# Designing a minibinder against a DUF371 protein

The target was a DUF371 domain-containing protein from Methanobacteriaceae.

Target sequence: MNFEIMARGHPNVSSIHKSTFEITKDKSLTKAGDCIIGLDMNKSMLDFPEDFKNKLQSSSTKVTVQLKTDNGYDEIHGRGDSNLELSHETDMVIRKSTFTCNRTLMVEADKAACDLNRDLIEDLINGKRLYVNIILD

Starting binder sequence: QNYTEAEVKALLKRKFKEMKKALKNGDKARAQKLFKEMKALFAQYPGIIQNDIDDDGPTMYDAESIANQ

Modelled complex:
Amino acid sequence: MNFEIMARGHPNVSSIHKSTFEITKDKSLTKAGDCIIGLDMNKSMLDFPEDFKNKLQSSSTKVTVQLKTDNGYDEIHGRGDSNLELSHETDMVIRKSTFTCNRTLMVEADKAACDLNRDLIEDLINGKRLYVNIILD
Amino acid sequence: QNYTEAEVKALLKRKFKEMKKALKNGDKARAQKLFKEMKALFAQYPGIIQNDIDDDGPTMYDAESIANQ
Repeated sequence: MNFEIMARGHPNVSSIHKSTFEITKDKSLTKAGDCIIGLDMNKSMLDFPEDFKNKLQSSSTKVTVQLKTDNGYDEIHGRGDSNLELSHETDMVIRKSTFTCNRTLMVEADKAACDLNRDLIEDLINGKRLYVNIILD
Repeated sequence: QNYTEAEVKALLKRKFKEMKKALKNGDKARAQKLFKEMKALFAQYPGIIQNDIDDDGPTMYDAESIANQ
């Protein structure tokens, strides 16, 4: 079961936040937002099919996020959680911690913004297209 | 206005703590006020980033989202 999202980078992407990374439908980014790696995403968590949401709302579900640009690739592994709301209109957050709120996609992720492939991040700093694939096992 | 970066980071950490307390107590109006004050400080001191004020829990953006529910 998978879900695909497209986004884009921005000159202010730094991808150095130590505990999260985020993709958003918003169009603007300041340097303070060091967790945000992708903007203008074409879908949000509100667009998840009901069966996708239901599977993600279990702590036993393994989640893989694949990130791809022209010159970079990364995979992030973590899990779903029964407390996920999956209801934020614009934002989607991957977390190393177990914190859940309406922005949280997955918890116990093995990578945060600072851990992501630097060829990927360099493409995003240059404003290139980001392909996101969310895979549930 | 003449504060060092370290003084502004300390101020932001205190405001973030207070914002989280306000949310825990259900005081959304105080949380929103604190968020606006923090945004103003980030705008005045562009060398300061989220990593500088985080404590590995929710971020400032998480707290903003909760306050707006």

All structures and binding outcomes described here were predicted by computation, not measured.

## 1. Gln32→Leu

With Gln32→Leu, the predicted affinity of the binder for the target rose sharply. Position 32 lay in the binder's second helix, where neither glutamine nor leucine kept a contact with the target.

Elsewhere, binder Gln50 gained a hydrogen bond to target Asp34, and binder Gln69 gained one to target Glu85, while binder Tyr61 let go of target Gly33 and Cys35. Leucine is hydrophobic and favors helices, so it may have steadied the fold and thereby adjusted how the binder sat. This mutant became the parent sequence, on which further edits were made.

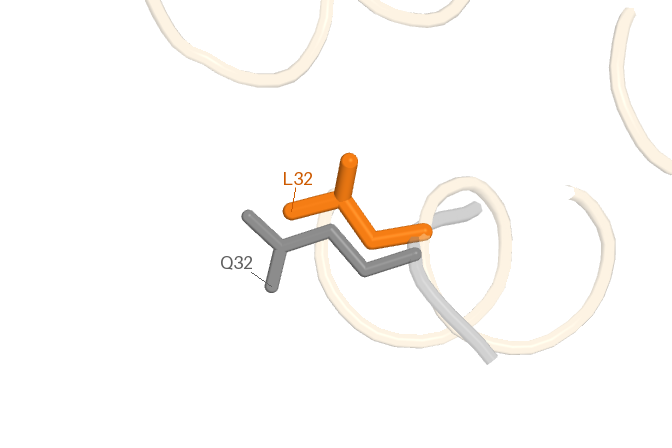
Gln32→Leu, with the old side chain in gray and the new in orange; target residues, blue in close-ups, are too distant to appear here. Throughout, dashed lines are the polar contacts of just the one model drawn; only those that persist from model to model count as bonds in the text.

## 2. Asp62→Tyr

Once Asp62→Tyr was introduced, the binder was predicted to hold the target far more loosely than the parent sequence did. Asp62, in the binder's third helix, had formed salt bridges with target Arg95 and Arg103 and rested against target Phe99 and Cys101. With tyrosine there, no reliable binding arrangement emerged.

A small carboxylate suits a site flanked by arginines. Tyrosine removed the charge and added a bulky ring, either of which could have caused the loss. Asp62 was retained.

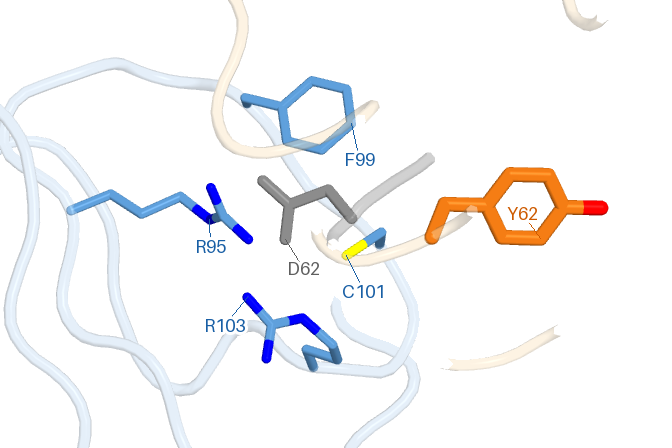
Asp62→Tyr, overlaid on the parent's pose, with target Arg95, Phe99, Cys101 and Arg103.

## 3. Ala31→Val

Grafting Ala31→Val onto the parent sequence improved its modelled grip on the target. This position in the binder's second helix had no lasting contact with the target before or after, so the contacts did not explain the gain. The larger side chain may have improved packing within the binder. The edit was carried forward.

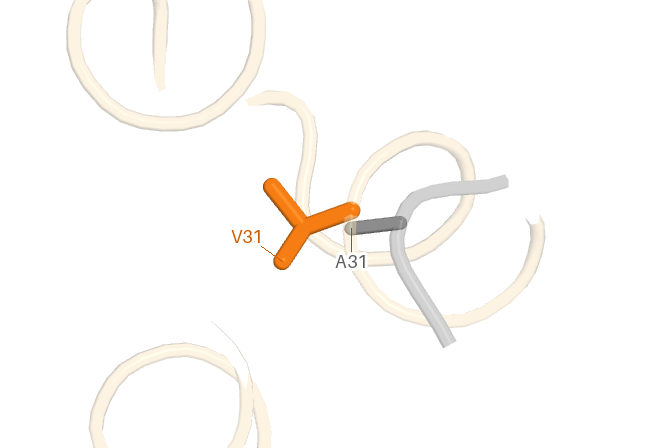
Ala31→Val, with no target residue near enough to be drawn.

## 4. Asn51→Glu

The Asn51→Glu mutant was classed as reducing predicted affinity. In the loop between the binder's second and third helices, Asn51 had hydrogen-bonded to the backbone of target Ile16 and Lys18 and lain against target His17 and Asp34, with its own backbone also bonding to that aspartate.

Glutamate kept the bonds to target Lys18 and Asp34 but lost the one to Ile16, and it brought a negative charge close to Asp34. Binder Gln50 and Asp54 lost contacts too. Charge repulsion and the longer side chain probably disturbed the loop, and the edit was dropped.

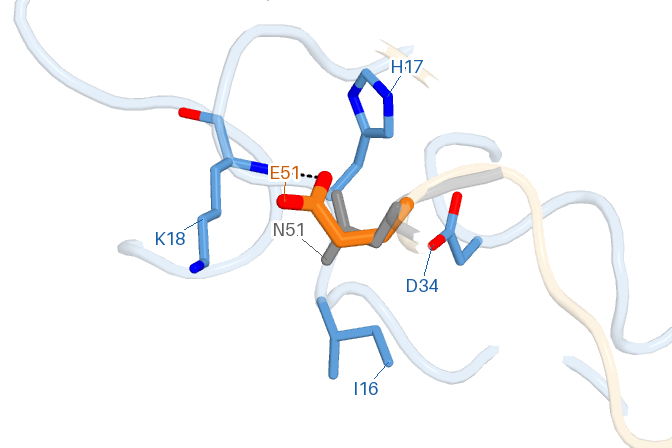
Asn51→Glu beside target Ile16, His17, Lys18 and Asp34.

## 5. Asn51→Val

The computed effect of Asn51→Val on target engagement was a large reduction relative to the parent sequence. The mutant could not be placed on the target with confidence. Valine's branched, nonpolar side chain cannot make the hydrogen bonds that asparagine had offered the target backbone. Together with the glutamate result, this suggested that the site preferred a short, neutral, polar group. Binder Asn51 stayed.

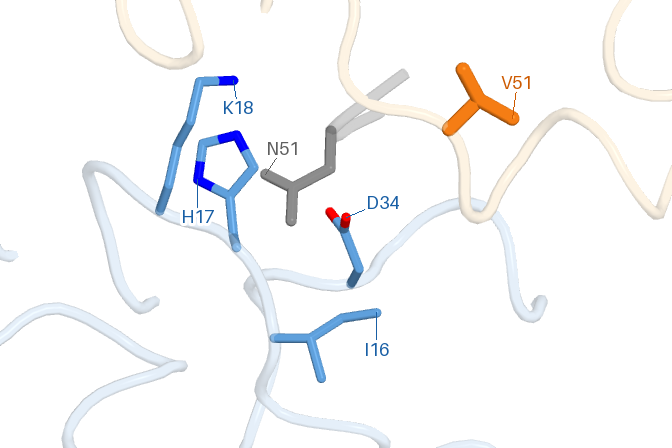
Asn51→Val, overlaid on the parent's pose, with target Ile16, His17, Lys18 and Asp34.

## 6. Pro58→Glu

Pro58→Glu was flagged for a large predicted loss of affinity. Pro58, in the binder's loop, had leaned on target Phe99. Glutamate still touched that ring, but the binder shifted: its Gln50 lost the hydrogen bond to target Asp34, its Asn51 lost the bond to target Ile16, and its Asp54 no longer packed against target His17.

Proline both pairs well with aromatic rings and restricts the backbone. Losses spread along the loop suggested that its rigidity mattered here. The parent sequence was unchanged.

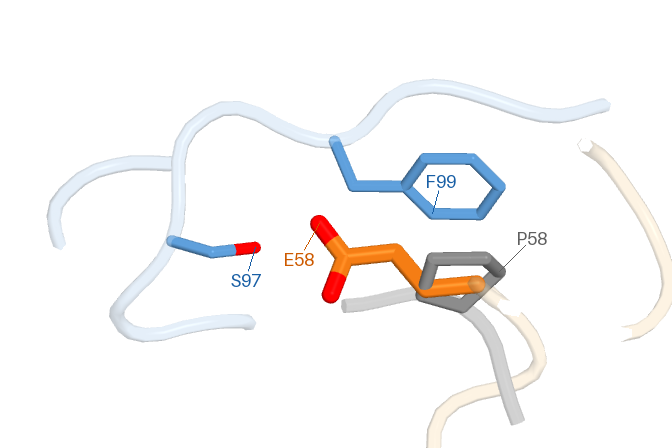
Pro58→Glu beside target Ser97 and Phe99.

## 7. Gln50→Pro

With Gln50→Pro, the expected affinity fell steeply. The binder's loop residue Gln50 had made a backbone-to-backbone hydrogen bond with target Ala32 and a further hydrogen bond to target Asp34. Proline only grazed those residues. Binder Phe42 and Ile49 also came away from target Ala32, and binder Asp54 lost a salt bridge to target Lys18.

New contacts from binder Tyr61 to target Ala32, Gly33 and Asp34 did not compensate. Proline lacks a backbone amide hydrogen and allows few conformations, which plausibly broke the pairing of the two main chains. The edit was discarded.

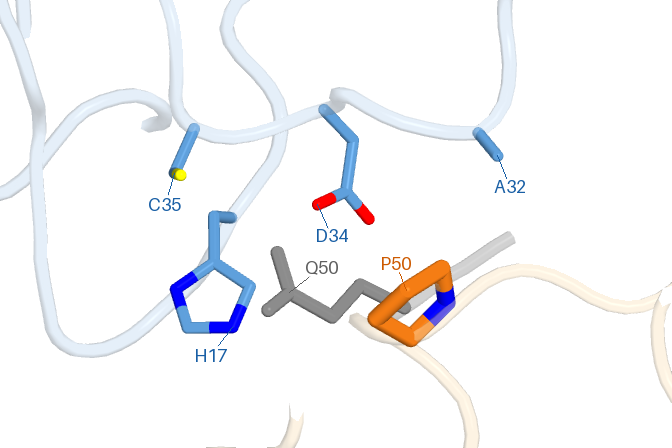
Gln50→Pro beside target His17, Ala32, Asp34 and Cys35.

## 8. Gln50→Met

Once Gln50→Met was in place, the binder was predicted to bind about as before. Methionine gave up the hydrogen bond to target Asp34, settled against target His17 and preserved the backbone bond with target Ala32. The contrast with proline implied that the main chain mattered more at this position than the glutamine side chain. The parent sequence kept Gln50.

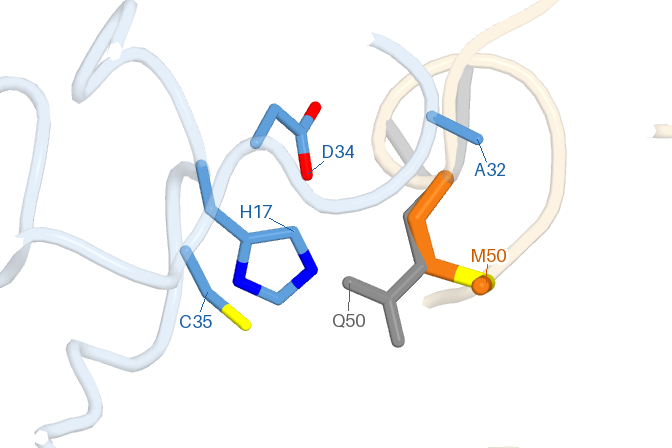
Gln50→Met beside target His17, Ala32, Asp34 and Cys35.

## 9. Lys36→Ala + Ala63→Val

Adding Lys36→Ala + Ala63→Val to the parent sequence tightened its predicted hold on the target. These positions lay in the binder's second and third helices, respectively, and neither engaged the target consistently in either form.

The loop contacts nevertheless changed. Binder Asn51 now packed against target Lys18, and the backbone of binder Asp55 bonded to target Ser19. In exchange, binder Gln50 lost its bond to target Asp34, and binder Asp54 its salt bridge to target Lys18. The benefit was presumably indirect and could not be assigned to either edit alone. Both were carried forward.

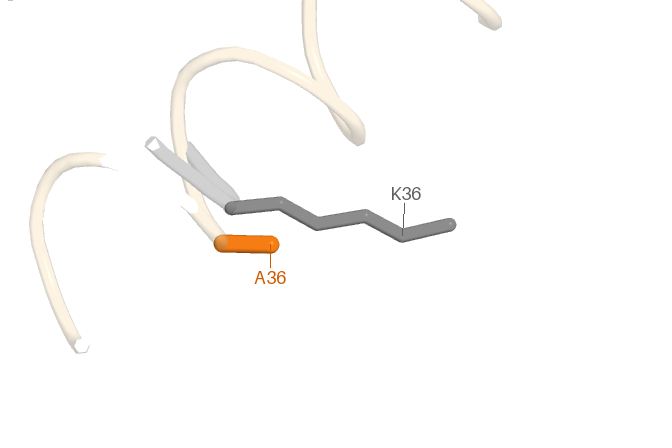
Lys36→Ala, with no target residue close enough to be shown.

## 10. Phe16→His

The prediction classed Phe16→His as affinity-enhancing. In the binder's first helix, neither the old ring nor the new one made a persistent contact with the target, so the contacts left the result unexplained. A smaller, more polar ring might have altered how the helices fitted together. His16 joined the parent sequence.

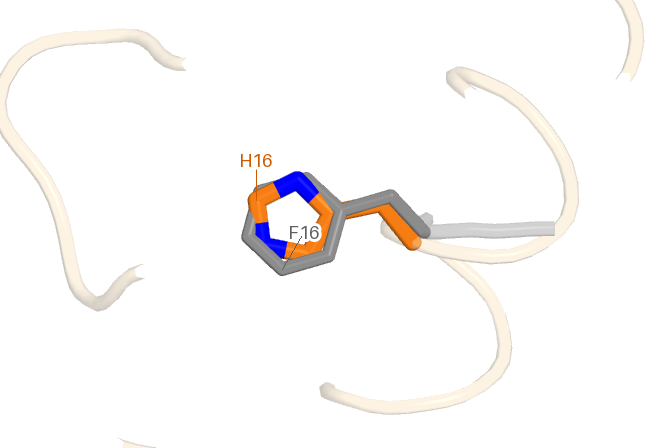
Phe16→His, with no target residue within drawing range.

## 11. Ile49→Asn + Asp62→Gln

Modelled target engagement was greatly reduced by Ile49→Asn + Asp62→Gln, and no dependable bound structure was found. Ile49, in the binder's loop, had supplied nonpolar packing against target Ile16, Ala32 and Asp34, while binder Asp62 had paired with target Arg95 and Arg103.

Asparagine made the first position polar, and glutamine neutralized the second. Both were plausible causes, but their effects could not be separated. Neither edit was kept.

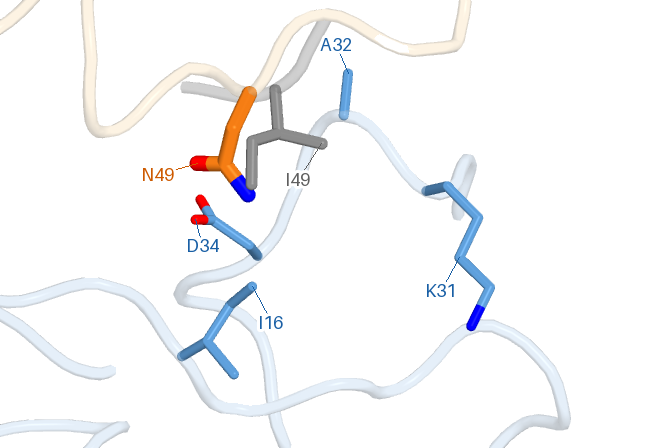
Ile49→Asn, overlaid on the parent's pose, with target Ile16, Lys31, Ala32 and Asp34.

## 12. Ser65→Met

For Ser65→Met, the prediction signalled a severe loss of affinity. Ser65, in the binder's third helix, had hydrogen-bonded to target His88 and Asn102 while lying against target Arg103. The methionine mutant had no well-defined position on the target. Its long side chain lacked the hydroxyl and probably crowded this polar site, and serine was retained.

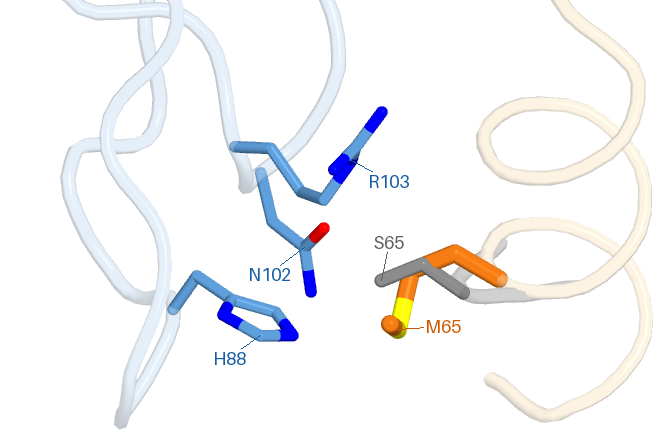
Ser65→Met with target His88, Asn102 and Arg103.

## 13. Asp56→Ser

With Asp56→Ser, computed affinity stayed roughly where it was. Asp56, in the binder's loop, had bonded to target Ser97 through its backbone, whereas serine only brushed target Ser19 and Ser97. The carboxylate had no steady partner on the target, which may explain why its removal mattered so little. The parent sequence remained as it was.

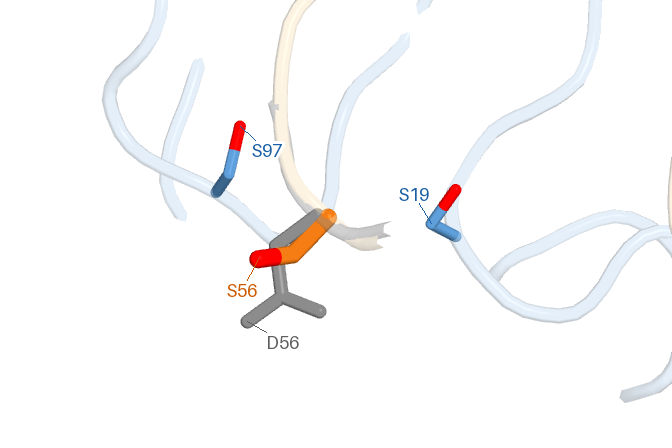
Asp56→Ser beside target Ser19 and Ser97.

## 14. Gln50→Pro

Once Gln50→Pro was made in the updated parent sequence, the binder was expected to bind more loosely, although the drop was less severe than in mutant 7. This time proline packed against target Ala32 and Asp34, but the backbone bond to Ala32 was again missing. Binder Ile49 lost its contact with that alanine, and binder Asp55 its bond to target Ser19.

A loss in both backgrounds supported the inference that the main-chain pairing was important. The edit was again set aside.

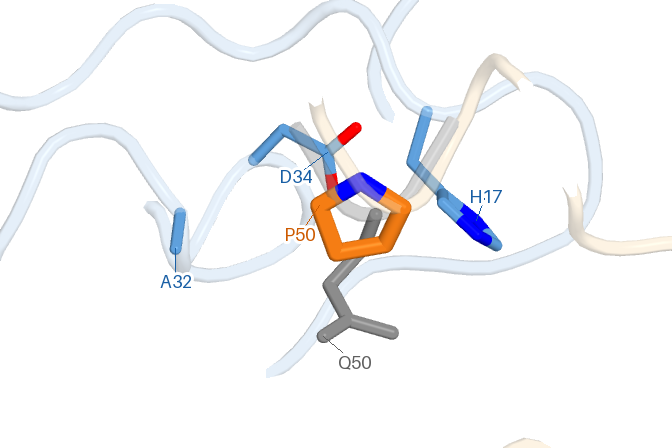
Gln50→Pro beside target His17, Ala32 and Asp34.

## 15. Ile49→Trp + Gln69→Arg

Grafting Ile49→Trp + Gln69→Arg onto the parent sequence greatly loosened its predicted grip. Tryptophan kept isoleucine's contacts with target Ile16 and Asp34 and reached target Ser14 and Lys31, but no longer touched Ala32. At the binder's C-terminus, arginine turned a hydrogen bond to target Glu85 into a salt bridge and stayed against target Asn102.

Meanwhile, the backbone of binder Gln50 switched from target Ala32 to Asp34, and binder Asp54 and Asp55 lost contacts with target His17 and Ser19, respectively. The bulky indole may have displaced the loop, though neither edit was tested alone. Both were dropped.

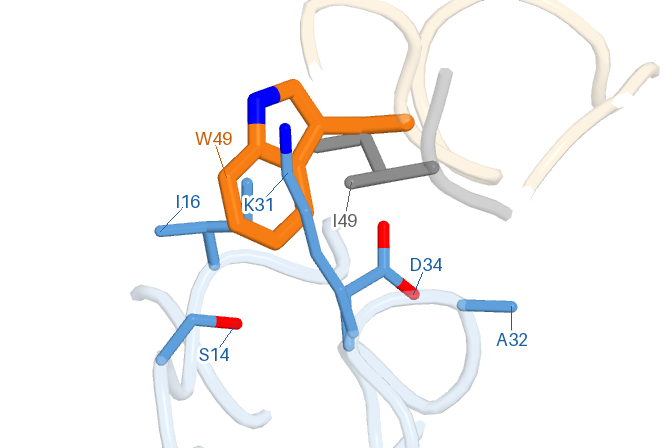
Ile49→Trp beside target Ser14, Ile16, Lys31, Ala32 and Asp34.

## 16. Tyr61→Arg

The Tyr61→Arg mutant was predicted to be strongly affinity-reducing. Tyr61, in the binder's third helix, had made only glancing contact with target Arg103. Arginine formed salt bridges with target Glu22 and Asp91, but it also placed a positive charge near Arg103.

Binder Asp54, Asp55 and Asp56 lost contacts with target His17, Ser19 and Ser97, respectively. Repulsion and a disturbed loop apparently outweighed the new salt bridges, and the edit was not kept.

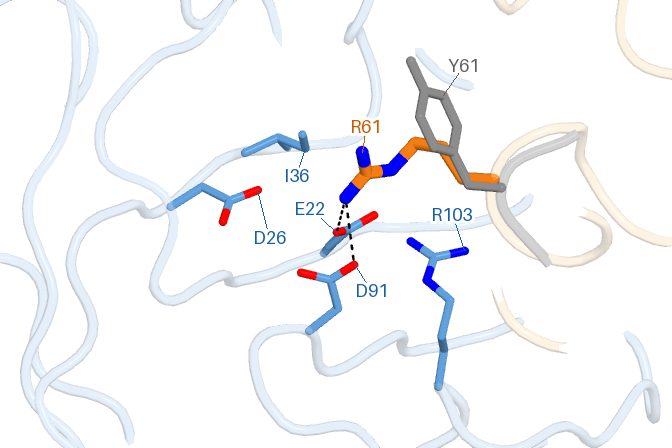
Tyr61→Arg with target Glu22, Asp26, Ile36, Asp91 and Arg103.

## 17. Pro58→Asp

The effect of Pro58→Asp on predicted engagement was a steep decline from the parent sequence. Where proline had rested on target Phe99, aspartate yielded no trustworthy placement of the binder. This agreed with mutant 6 in suggesting a need for a rigid, nonpolar residue. Both replacements were acidic, however, so added charge could not be distinguished from lost rigidity. Proline stayed.

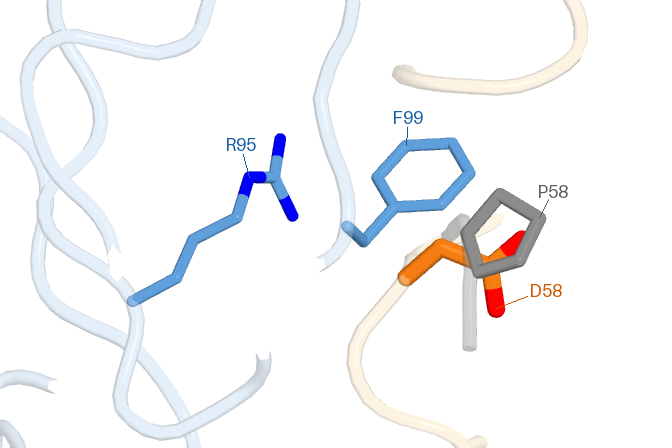
Pro58→Asp, overlaid on the parent's pose, with target Arg95 and Phe99.

## 18. Asp54→Ile

Asp54→Ile was flagged for a large drop in computed affinity. Asp54, in the binder's loop, had hydrogen-bonded to and packed against target His17, while its backbone bonded to target Lys18. With isoleucine, the binding arrangement became uncertain. A branched hydrocarbon cannot replace a carboxylate's hydrogen bond, and it may also have changed the loop's shape. The edit was rejected.

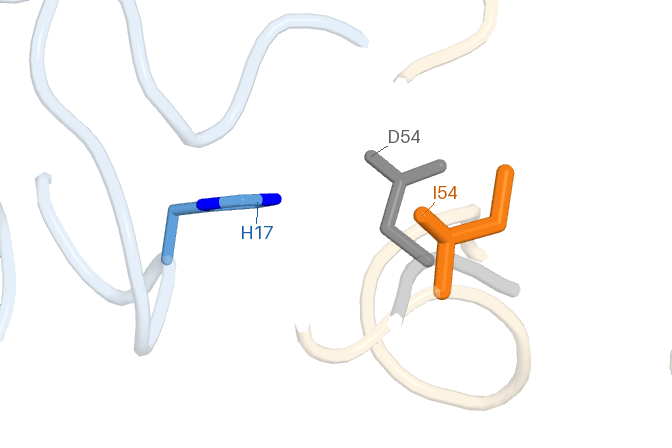
Asp54→Ile, overlaid on the parent's pose, with target His17.

## The final design

The best design was mutant 10, which carried Phe16→His + Ala31→Val + Gln32→Leu + Lys36→Ala + Ala63→Val. It was predicted to bind far better than the starting design, through a confidently modelled interface.

Final sequence: QNYTEAEVKALLKRKHKEMKKALKNGDKARVLKLFAEMKALFAQYPGIIQNDIDDDGPTMYDVESIANQ

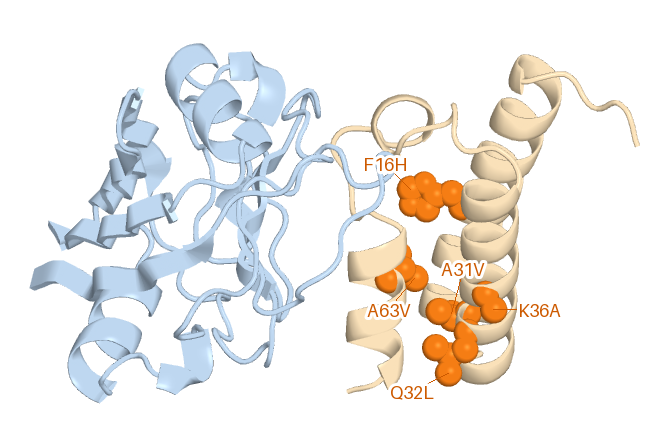
The whole final complex, with the target in pale blue, the binder in pale orange and side chains that differ from the start as orange spheres.

## What this target wanted from a binder

The predictions favored a binder loop fitted closely to target Ile16 through Ser19 and to target Ala32 and Asp34. In that loop, they preferred a moderately sized hydrophobic residue at Ile49, a backbone at position 50 able to pair with target Ala32, a short neutral amide at Asn51 and a hydrogen-bond acceptor at Asp54. Position 50 tolerated methionine, and position 56 tolerated serine.

Further along the binder, they favored Pro58 against target Phe99, the negative charge of Asp62 at target Arg95 and Arg103, and the small hydroxyl of Ser65 at target His88 and Asn102. Binder Phe42, Asp55, Ile66 and Gln69 also made contacts, but they, like Ile49, were never edited alone, so their requirements were less certain.

The changes to avoid in the binder were proline at 50, glutamate or valine at 51, isoleucine at 54, acids at 58, arginine at 61, and bulky replacements at 62 or 65. Every retained edit lay in a helix, at a position without steady target contact. The predictions therefore favored preserving the contacting residues and refining the helices that supported them.